The binder covers a surface of a Bacillaceae nicotinamidase that is built mostly from loops, where prolines and other nonpolar side chains lie among lysines and exposed backbone. It is an 88-residue helical minibinder, and its second and third helices face this surface.

Target sequence: MKGSFEHWFQKDKVGQATPLAFDHINGNRDSVNQKDVLLLGIDYQNDFLENGSLPVPNSFSDVTNFARFIYENADAIDDIYMSLDTHATNQIFHPTWWINSQGEHPKPFTIITSKDIDDGIWKPVFFEKESIEYLKGLESAGKKQLMIWPFHCLQGTFGSSIEPQLSNVLLAYSLYKGRNVRYIVKGLNPITEMYGIIKPEYSNEDSSNAQLIQELSEYKRIVIGGEAKSHCVLESVKQIVEGFESINHKDYTLFILEDCTTSIPGFEEGTDKEYRQLAEKYPIILTDSSLKL

Starting binder sequence: SIEELLEELDRLSEEIDEYDEEAYDAYKRAKSLSKKLFKASDDDDDDDDDDDDDDDDDDDDDDDSINWLFGAIKYLLYIIKRALKKRR

Co-folded model of the target and the binder:
Amino acid sequence: MKGSFEHWFQKDKVGQATPLAFDHINGNRDSVNQKDVLLLGIDYQNDFLENGSLPVPNSFSDVTNFARFIYENADAIDDIYMSLDTHATNQIFHPTWWINSQGEHPKPFTIITSKDIDDGIWKPVFFEKESIEYLKGLESAGKKQLMIWPFHCLQGTFGSSIEPQLSNVLLAYSLYKGRNVRYIVKGLNPITEMYGIIKPEYSNEDSSNAQLIQELSEYKRIVIGGEAKSHCVLESVKQIVEGFESINHKDYTLFILEDCTTSIPGFEEGTDKEYRQLAEKYPIILTDSSLKL
Amino acid sequence: SIEELLEELDRLSEEIDEYDEEAYDAYKRAKSLSKKLFKASDDDDDDDDDDDDDDDDDDDDDDDSINWLFGAIKYLLYIIKRALKKRR
């Protein structure tokens, strides 16, 4: 690509609201219509980075490594997909959805259970029946509990946008290859949670994105980074290999760039164990951004 | 460990100004969750005689709940530390 990496990515400005740095189109187009390598970036959005409302530690380094990987491997990367966690103000996991007997909303990081509702501690302000069904469904699955998050990734805000230095490199890639980056929007359904890119955490209906699974299956190699390693990235990896298995698709390899993703504190060890177990069962390679394509 | 986590929370409590809403709110949440964690790990339910020393590893939901609480508290410690750093 034209210029050096530092021309497109200014390390001292990572996480800052900066204008798009655009130079000129280098005019070099690789027109080979190949579907071999997909780069998948999960939720590299400002609210999940170190200065955001729901921060992941070390995430400026993760973004830097991911952006450098794009720059150094642009010729070998056939397509880029980027997921976007995208929310309205009123979501089941935001404070405004719940109210106590005193008319107060829960503070961020409050856990709400179906027992809290039975005891009159918390009451949903919206979609009461569906809210109770979601809590009970989530709890009976034995997975995560519903935690109230700070408002994050609100549609149309800086917090919901891709980190600006990475955005510059994505623009440079698009101009160099003559290809658009595809964005996968998730998380707008207010009565559920969608950590992974394929399906929500709970649904009483088939809500899997079968079309996206088919599209992902067209690539022989899928290279993955994102935030957080323990949550959206892990869940997306699990959902992708599960989806590929369901369509009997085996001709693929997933590469997890471990220096492009970080676990939320407190979840590191359990997450590392889950990735090792997945790599024993599926064609998943745990590697780093020095990977040559 | 749980003990190291609770000791860190106590140390950080000395640095938290009640008027720093972000750090103080995160501390209050971490303190509330630590009480739940203490009950889940230390509390001998009166109905449950803990002399029952079975090495049975059917540890599904209870271990997941303890791990979830532990993780949540550790994340809140990170939030507290970040908030304190911003003030300096």

Every structure and outcome here is computed, with designs compared by a predicted score for the interface and none tested at the bench. Each trial alters the parent, meaning the best design so far.

## Trial 1: Position 75

What happens on changing the binder's tyrosine 75 to phenylalanine? The variant is inferior by the score, so the parent stays. Tyr75 rests against the target's Leu54, Phe109, Ile264 and Pro265 and hydrogen-bonds to the backbone of Pro55. Phenylalanine keeps that packing and even reaches Trp149, but it has no hydroxyl. The lost hydrogen bond is the likely cost.

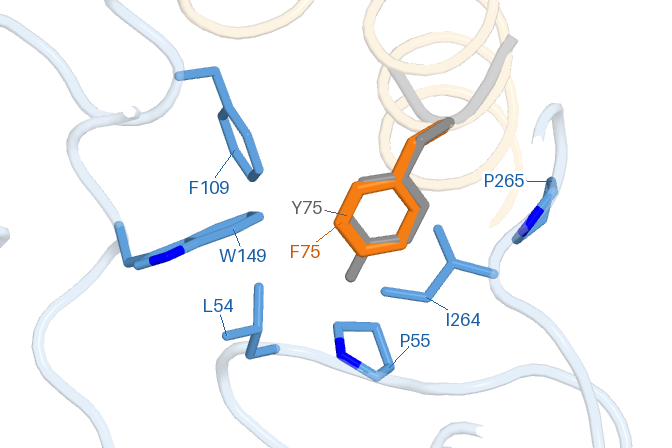
Tyrosine 75 to phenylalanine near Leu54, Pro55, Phe109 and Pro265, with the old side chain gray, the new one orange and target residues blue. Throughout, dashed lines are the polar contacts of just the one model drawn; a bond that most other predictions lack is treated as absent in the text.

## Trial 2: Positions 72, 74, 76 and 78

How does the binder take alanine 72 to serine, lysine 74 to arginine, leucine 76 to aspartate and tyrosine 78 to histidine together? By the score it is far inferior, and the set is dropped. In the parent, Ala72 grazes the target's Met147 and Phe267, Lys74 pairs with Glu268, Leu76 meets Phe109, and Tyr78 lies on Pro55, Pro57 and Pro265. The variant cannot be placed reliably on the target. Added polarity on a largely nonpolar face may be responsible, but no single change can be blamed.

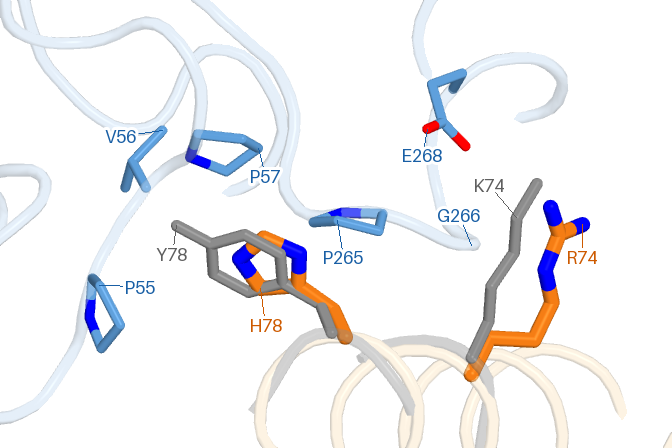
Tyrosine 78 to histidine and lysine 74 to arginine, near the target's Pro55, Pro57, Pro265 and Glu268.

## Trial 3: Position 78

What about tyrosine 78 to leucine alone? This is far inferior to the parent by the score and is discarded. Leucine still touches the target's Pro57 and Pro265 but misses Pro55. Elsewhere, the binder's Tyr75 loses Pro265 while its Leu33 gains Ile111. Aromatic rings stack well on prolines, and a smaller, branched side chain probably cannot span all three.

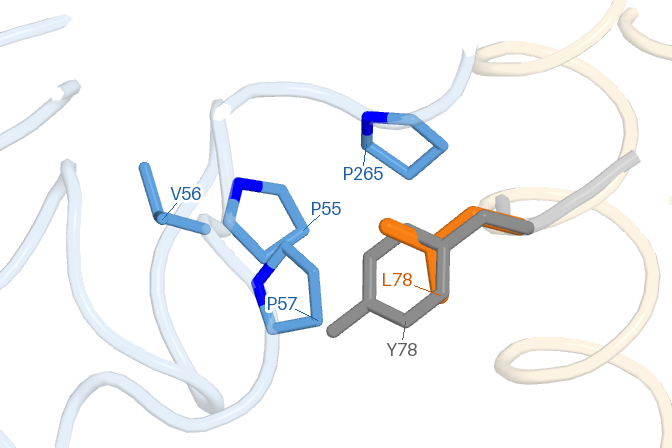
Tyrosine 78 to leucine beside the target's Pro55, Pro57 and Pro265.

## Trial 4: Position 78 again

How does tyrosine 78 to arginine compare? The score rates it far inferior, and tyrosine stays. Where the parent has a ring seated on the target's prolines, the variant yields no dependable bound arrangement. Arginine is long, but its flexibility and charge seem a poor match for this nonpolar patch.

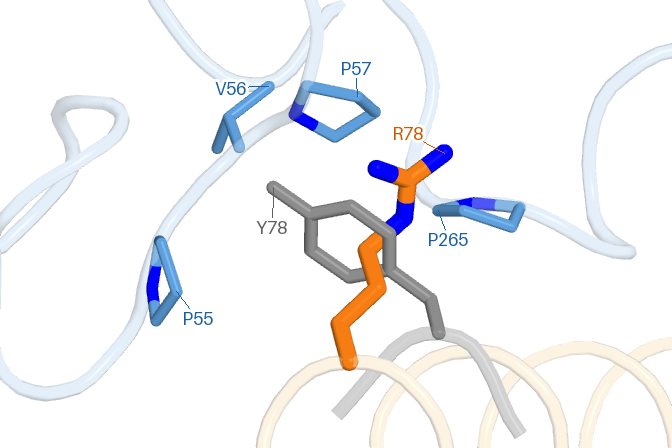
Tyrosine 78 to arginine, with the target's Pro55, Val56, Pro57 and Pro265.

## Trial 5: Position 74

What follows from changing lysine 74 to alanine? The variant is about level with the parent, which is retained. Lysine lies against the target's Pro265 and Gly266 and forms a salt bridge with Glu268, whereas alanine only brushes the first two. The bridge apparently adds little, perhaps because water competes for exposed charges.

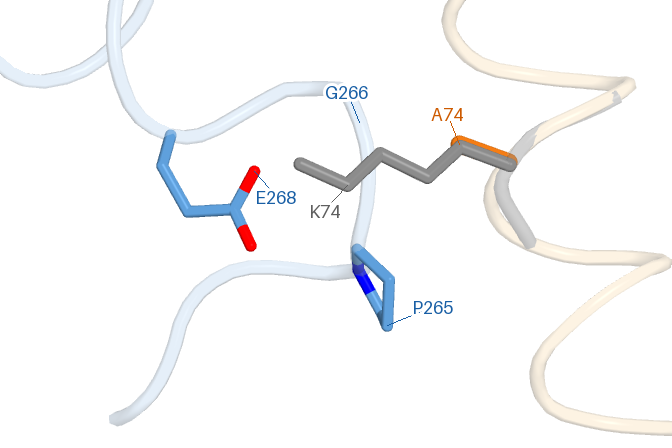
Lysine 74 to alanine near the target's Pro265, Gly266 and Glu268.

## Trial 6: Position 29

On the second helix, what does arginine 29 to glutamine do? The score hardly moves, and the change is not kept. Arginine leans on the target's Phe109, while glutamine touches Lys107 and hydrogen-bonds to Thr110. The exchange of contacts seems roughly even.

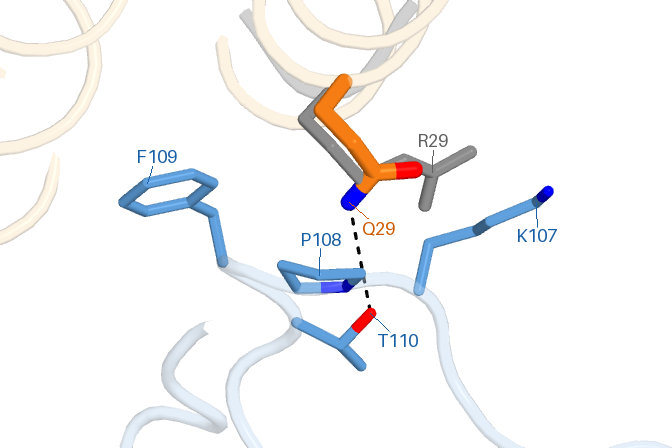
Arginine 29 to glutamine beside the target's loop from Lys107 to Thr110.

## Trial 7: Position 65

What comes of serine 65 to leucine? This design is superior by the score and becomes the parent. Serine has no lasting contact with the target, but leucine reaches Lys144 and Gln145. Both have carbon-rich stems beneath their polar tips, which plausibly suit a nonpolar neighbor. The binder's Leu33 also comes to rest on the target's Ile111, and its Asp64 on Lys143.

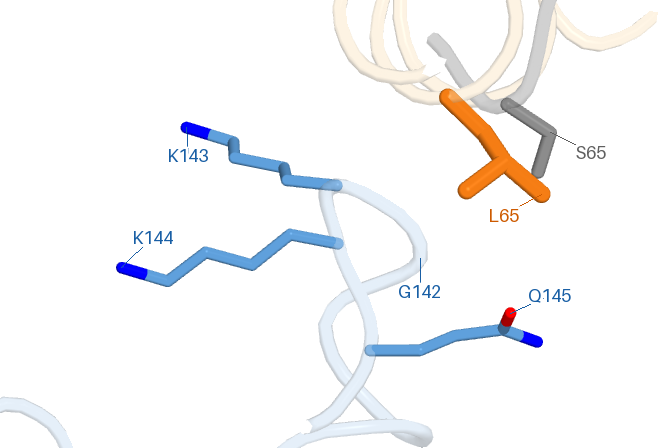
Serine 65 to leucine near the target's Lys143, Lys144 and Gln145.

## Trial 8: Position 36

Does changing lysine 36 to isoleucine matter? The two designs are comparable by the score, so lysine remains. It touches the target's Ile111 and hydrogen-bonds to Gln145, while isoleucine holds no regular contact. Those interactions appear dispensable.

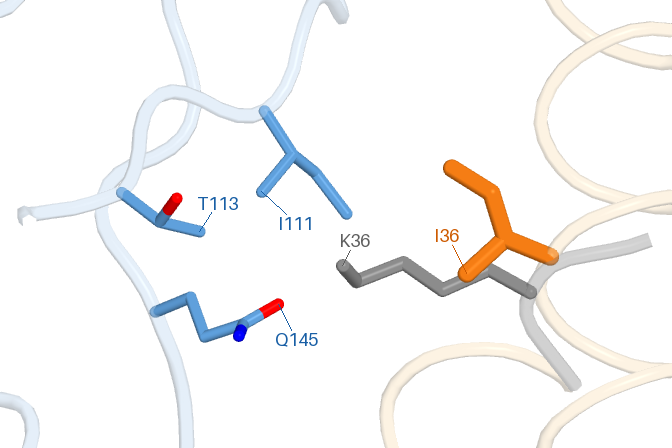
Lysine 36 to isoleucine, with the target's Ile111, Thr113 and Gln145.

## Trial 9: Positions 25, 33, 61 and 70

What is the joint effect of aspartate 25 to glycine, leucine 33 to phenylalanine, aspartate 61 to leucine and phenylalanine 70 to tryptophan? The score is essentially unchanged, and none is carried forward. Gly25 gives up a salt bridge to the target's Lys107, while Phe33 keeps Ile111 and adds Met147. Position 61 loses its faint touch on Ala141 and Gly142, as does position 70 on Gly266. Gains and losses may cancel, or each may be small.

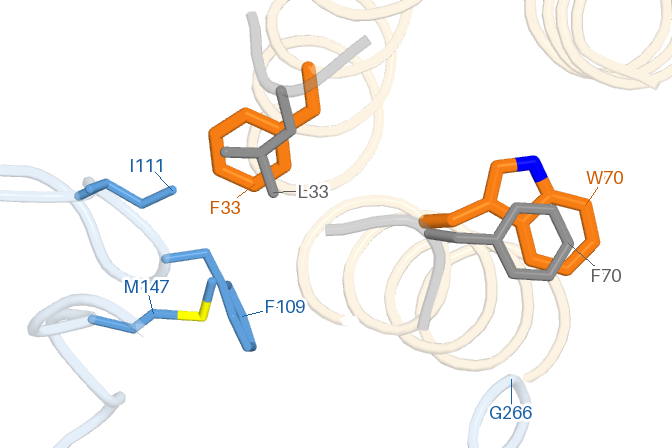
Leucine 33 to phenylalanine and phenylalanine 70 to tryptophan, near the target's Ile111, Met147 and Gly266.

## Trial 10: Position 33

And leucine 33 to histidine? The score finds it superior, making this the new parent. Like leucine, histidine sits against the target's Ile111, but it also hydrogen-bonds to the backbone of Phe109. A ring that both packs and offers a polar nitrogen probably explains the gain, since neither leucine nor phenylalanine can make that bond with its side chain.

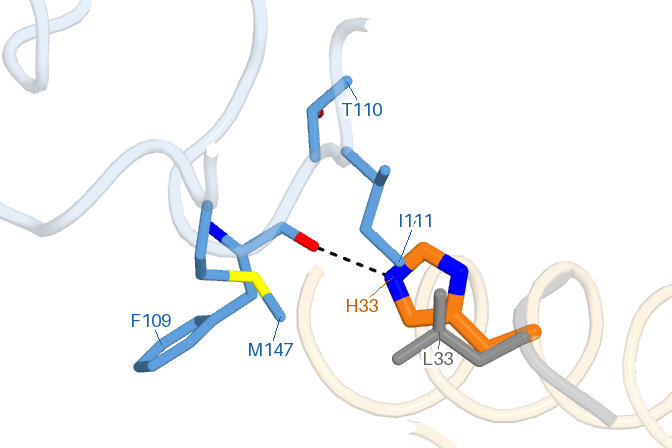
Leucine 33 to histidine beside the target's Phe109, Thr110 and Ile111.

## Trial 11: Positions 36, 64, 65 and 76

Where do lysine 36 to tryptophan, aspartate 64 to tryptophan, leucine 65 to histidine and leucine 76 to isoleucine lead? The combination is inferior by the score and is set aside. Trp36 loses a slight contact with the target's Ile111, and Ile76 keeps Phe109. Trp64 spreads from Lys143 across Gly142 to Gln145, and the binder's Tyr75 gains Trp149. His65, however, leaves Lys144 and only skims Gln145. Losing the leucine that helped earlier is a reasonable suspect, though the trial does not isolate it.

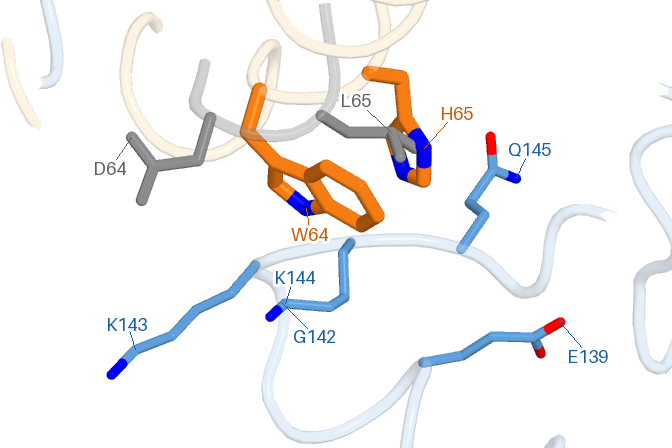
Aspartate 64 to tryptophan and leucine 65 to histidine, along the target's Gly142 to Gln145.

## Trial 12: Positions 7, 25, 29 and 72

How do glutamate 7 to alanine, aspartate 25 to asparagine, arginine 29 to glutamine and alanine 72 to methionine fare together? They give a design that is superior by the score, and all four pass into the parent. Position 7 stays clear of the target. Asn25 still touches the target's Lys107 but trades the salt bridge for a hydrogen bond to the backbone of Pro108. Gln29 keeps Phe109 and turns a simple contact with Thr110 into a hydrogen bond. Where alanine hardly reached Met147 and Phe267, Met72 settles against both and Trp149.

Filling that hydrophobic space is an appealing explanation, especially as Gln29 alone made no clear difference in an earlier parent. Still, the credit belongs to the set.

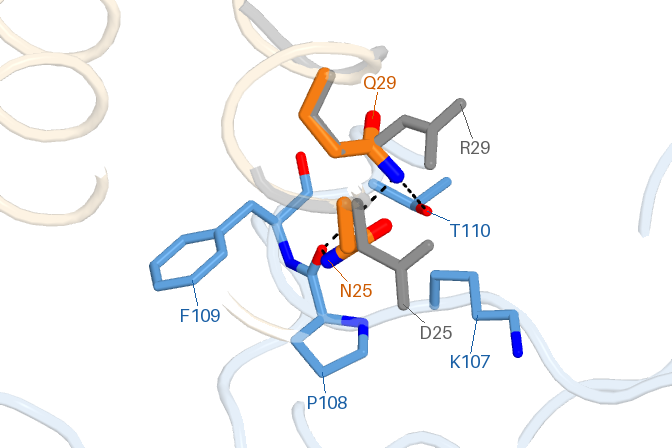
Arginine 29 to glutamine and aspartate 25 to asparagine, beside the target's Lys107, Pro108, Phe109 and Thr110.

## Trial 13: Position 78 revisited

What does tyrosine 78 to tryptophan bring? It is on a par with the parent, so tyrosine is kept. Tryptophan covers the same target prolines, Pro55, Pro57 and Pro265. The binder's Tyr75 and Ile79 stop packing against Pro55, and Ile79 picks up Phe109. Given the leucine and arginine results, a broad aromatic ring seems to be what counts.

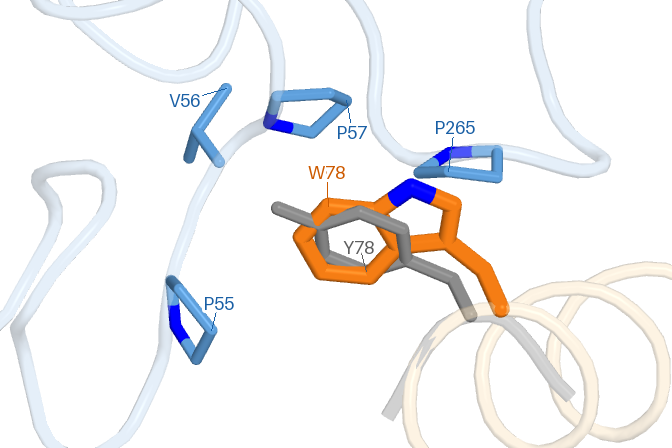
Tyrosine 78 to tryptophan beside the target's Pro55, Pro57 and Pro265.

## Trial 14: Position 57

Does aspartate 57 to glutamate make a difference? The result is much the same by the score, and the parent stands. Neither binder side chain stays in touch with the target, so a slightly longer acid presumably has nothing to gain.

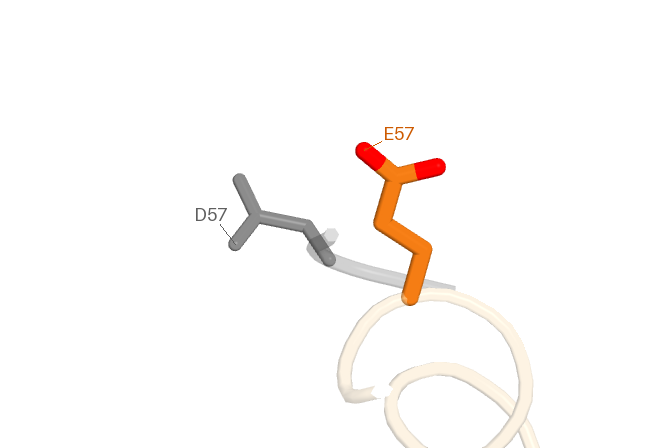
Aspartate 57 to glutamate, with no target residue near enough to draw.

## What the target wants

The best design comes from trial 12, carrying Ala7, Asn25, Gln29, His33, Leu65 and Met72. It is far superior to the start by the score, and its interface is predicted with confidence.

Final binder sequence: SIEELLAELDRLSEEIDEYDEEAYNAYKQAKSHSKKLFKASDDDDDDDDDDDDDDDDDDDDDDDLINWLFGMIKYLLYIIKRALKKRR

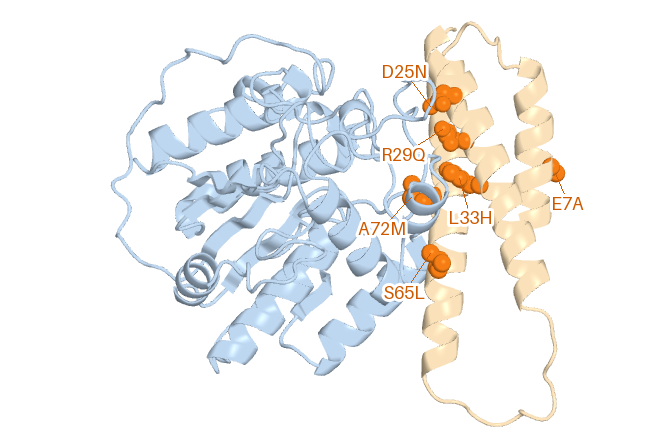
The final complex, with the target pale blue, the binder pale orange and side chains that differ from the start as orange spheres.

On the binder's third helix, the predictions favor tyrosine at 75, with its hydroxyl reaching the target's Pro55 backbone, and tyrosine or tryptophan at 78 over the prolines. They favor leucine at 65 against Lys144 and Gln145 and, less certainly, methionine at 72 against Met147, Trp149 and Phe267. The binder's Trp68, Ile79 and Arg82 also carry the modelled interface but are never varied.

On the second helix, the predictions favor side chains that both pack and hydrogen-bond along the target's loop from Lys107 to Ile111. The evidence is clearest for His33, while Asn25 and Gln29 are favored only as part of a group.

They weigh against removing the hydroxyl at 75, placing leucine or arginine at 78, and making several positions on the nonpolar face polar at once. Salt bridges from binder positions 25 and 74 appear optional.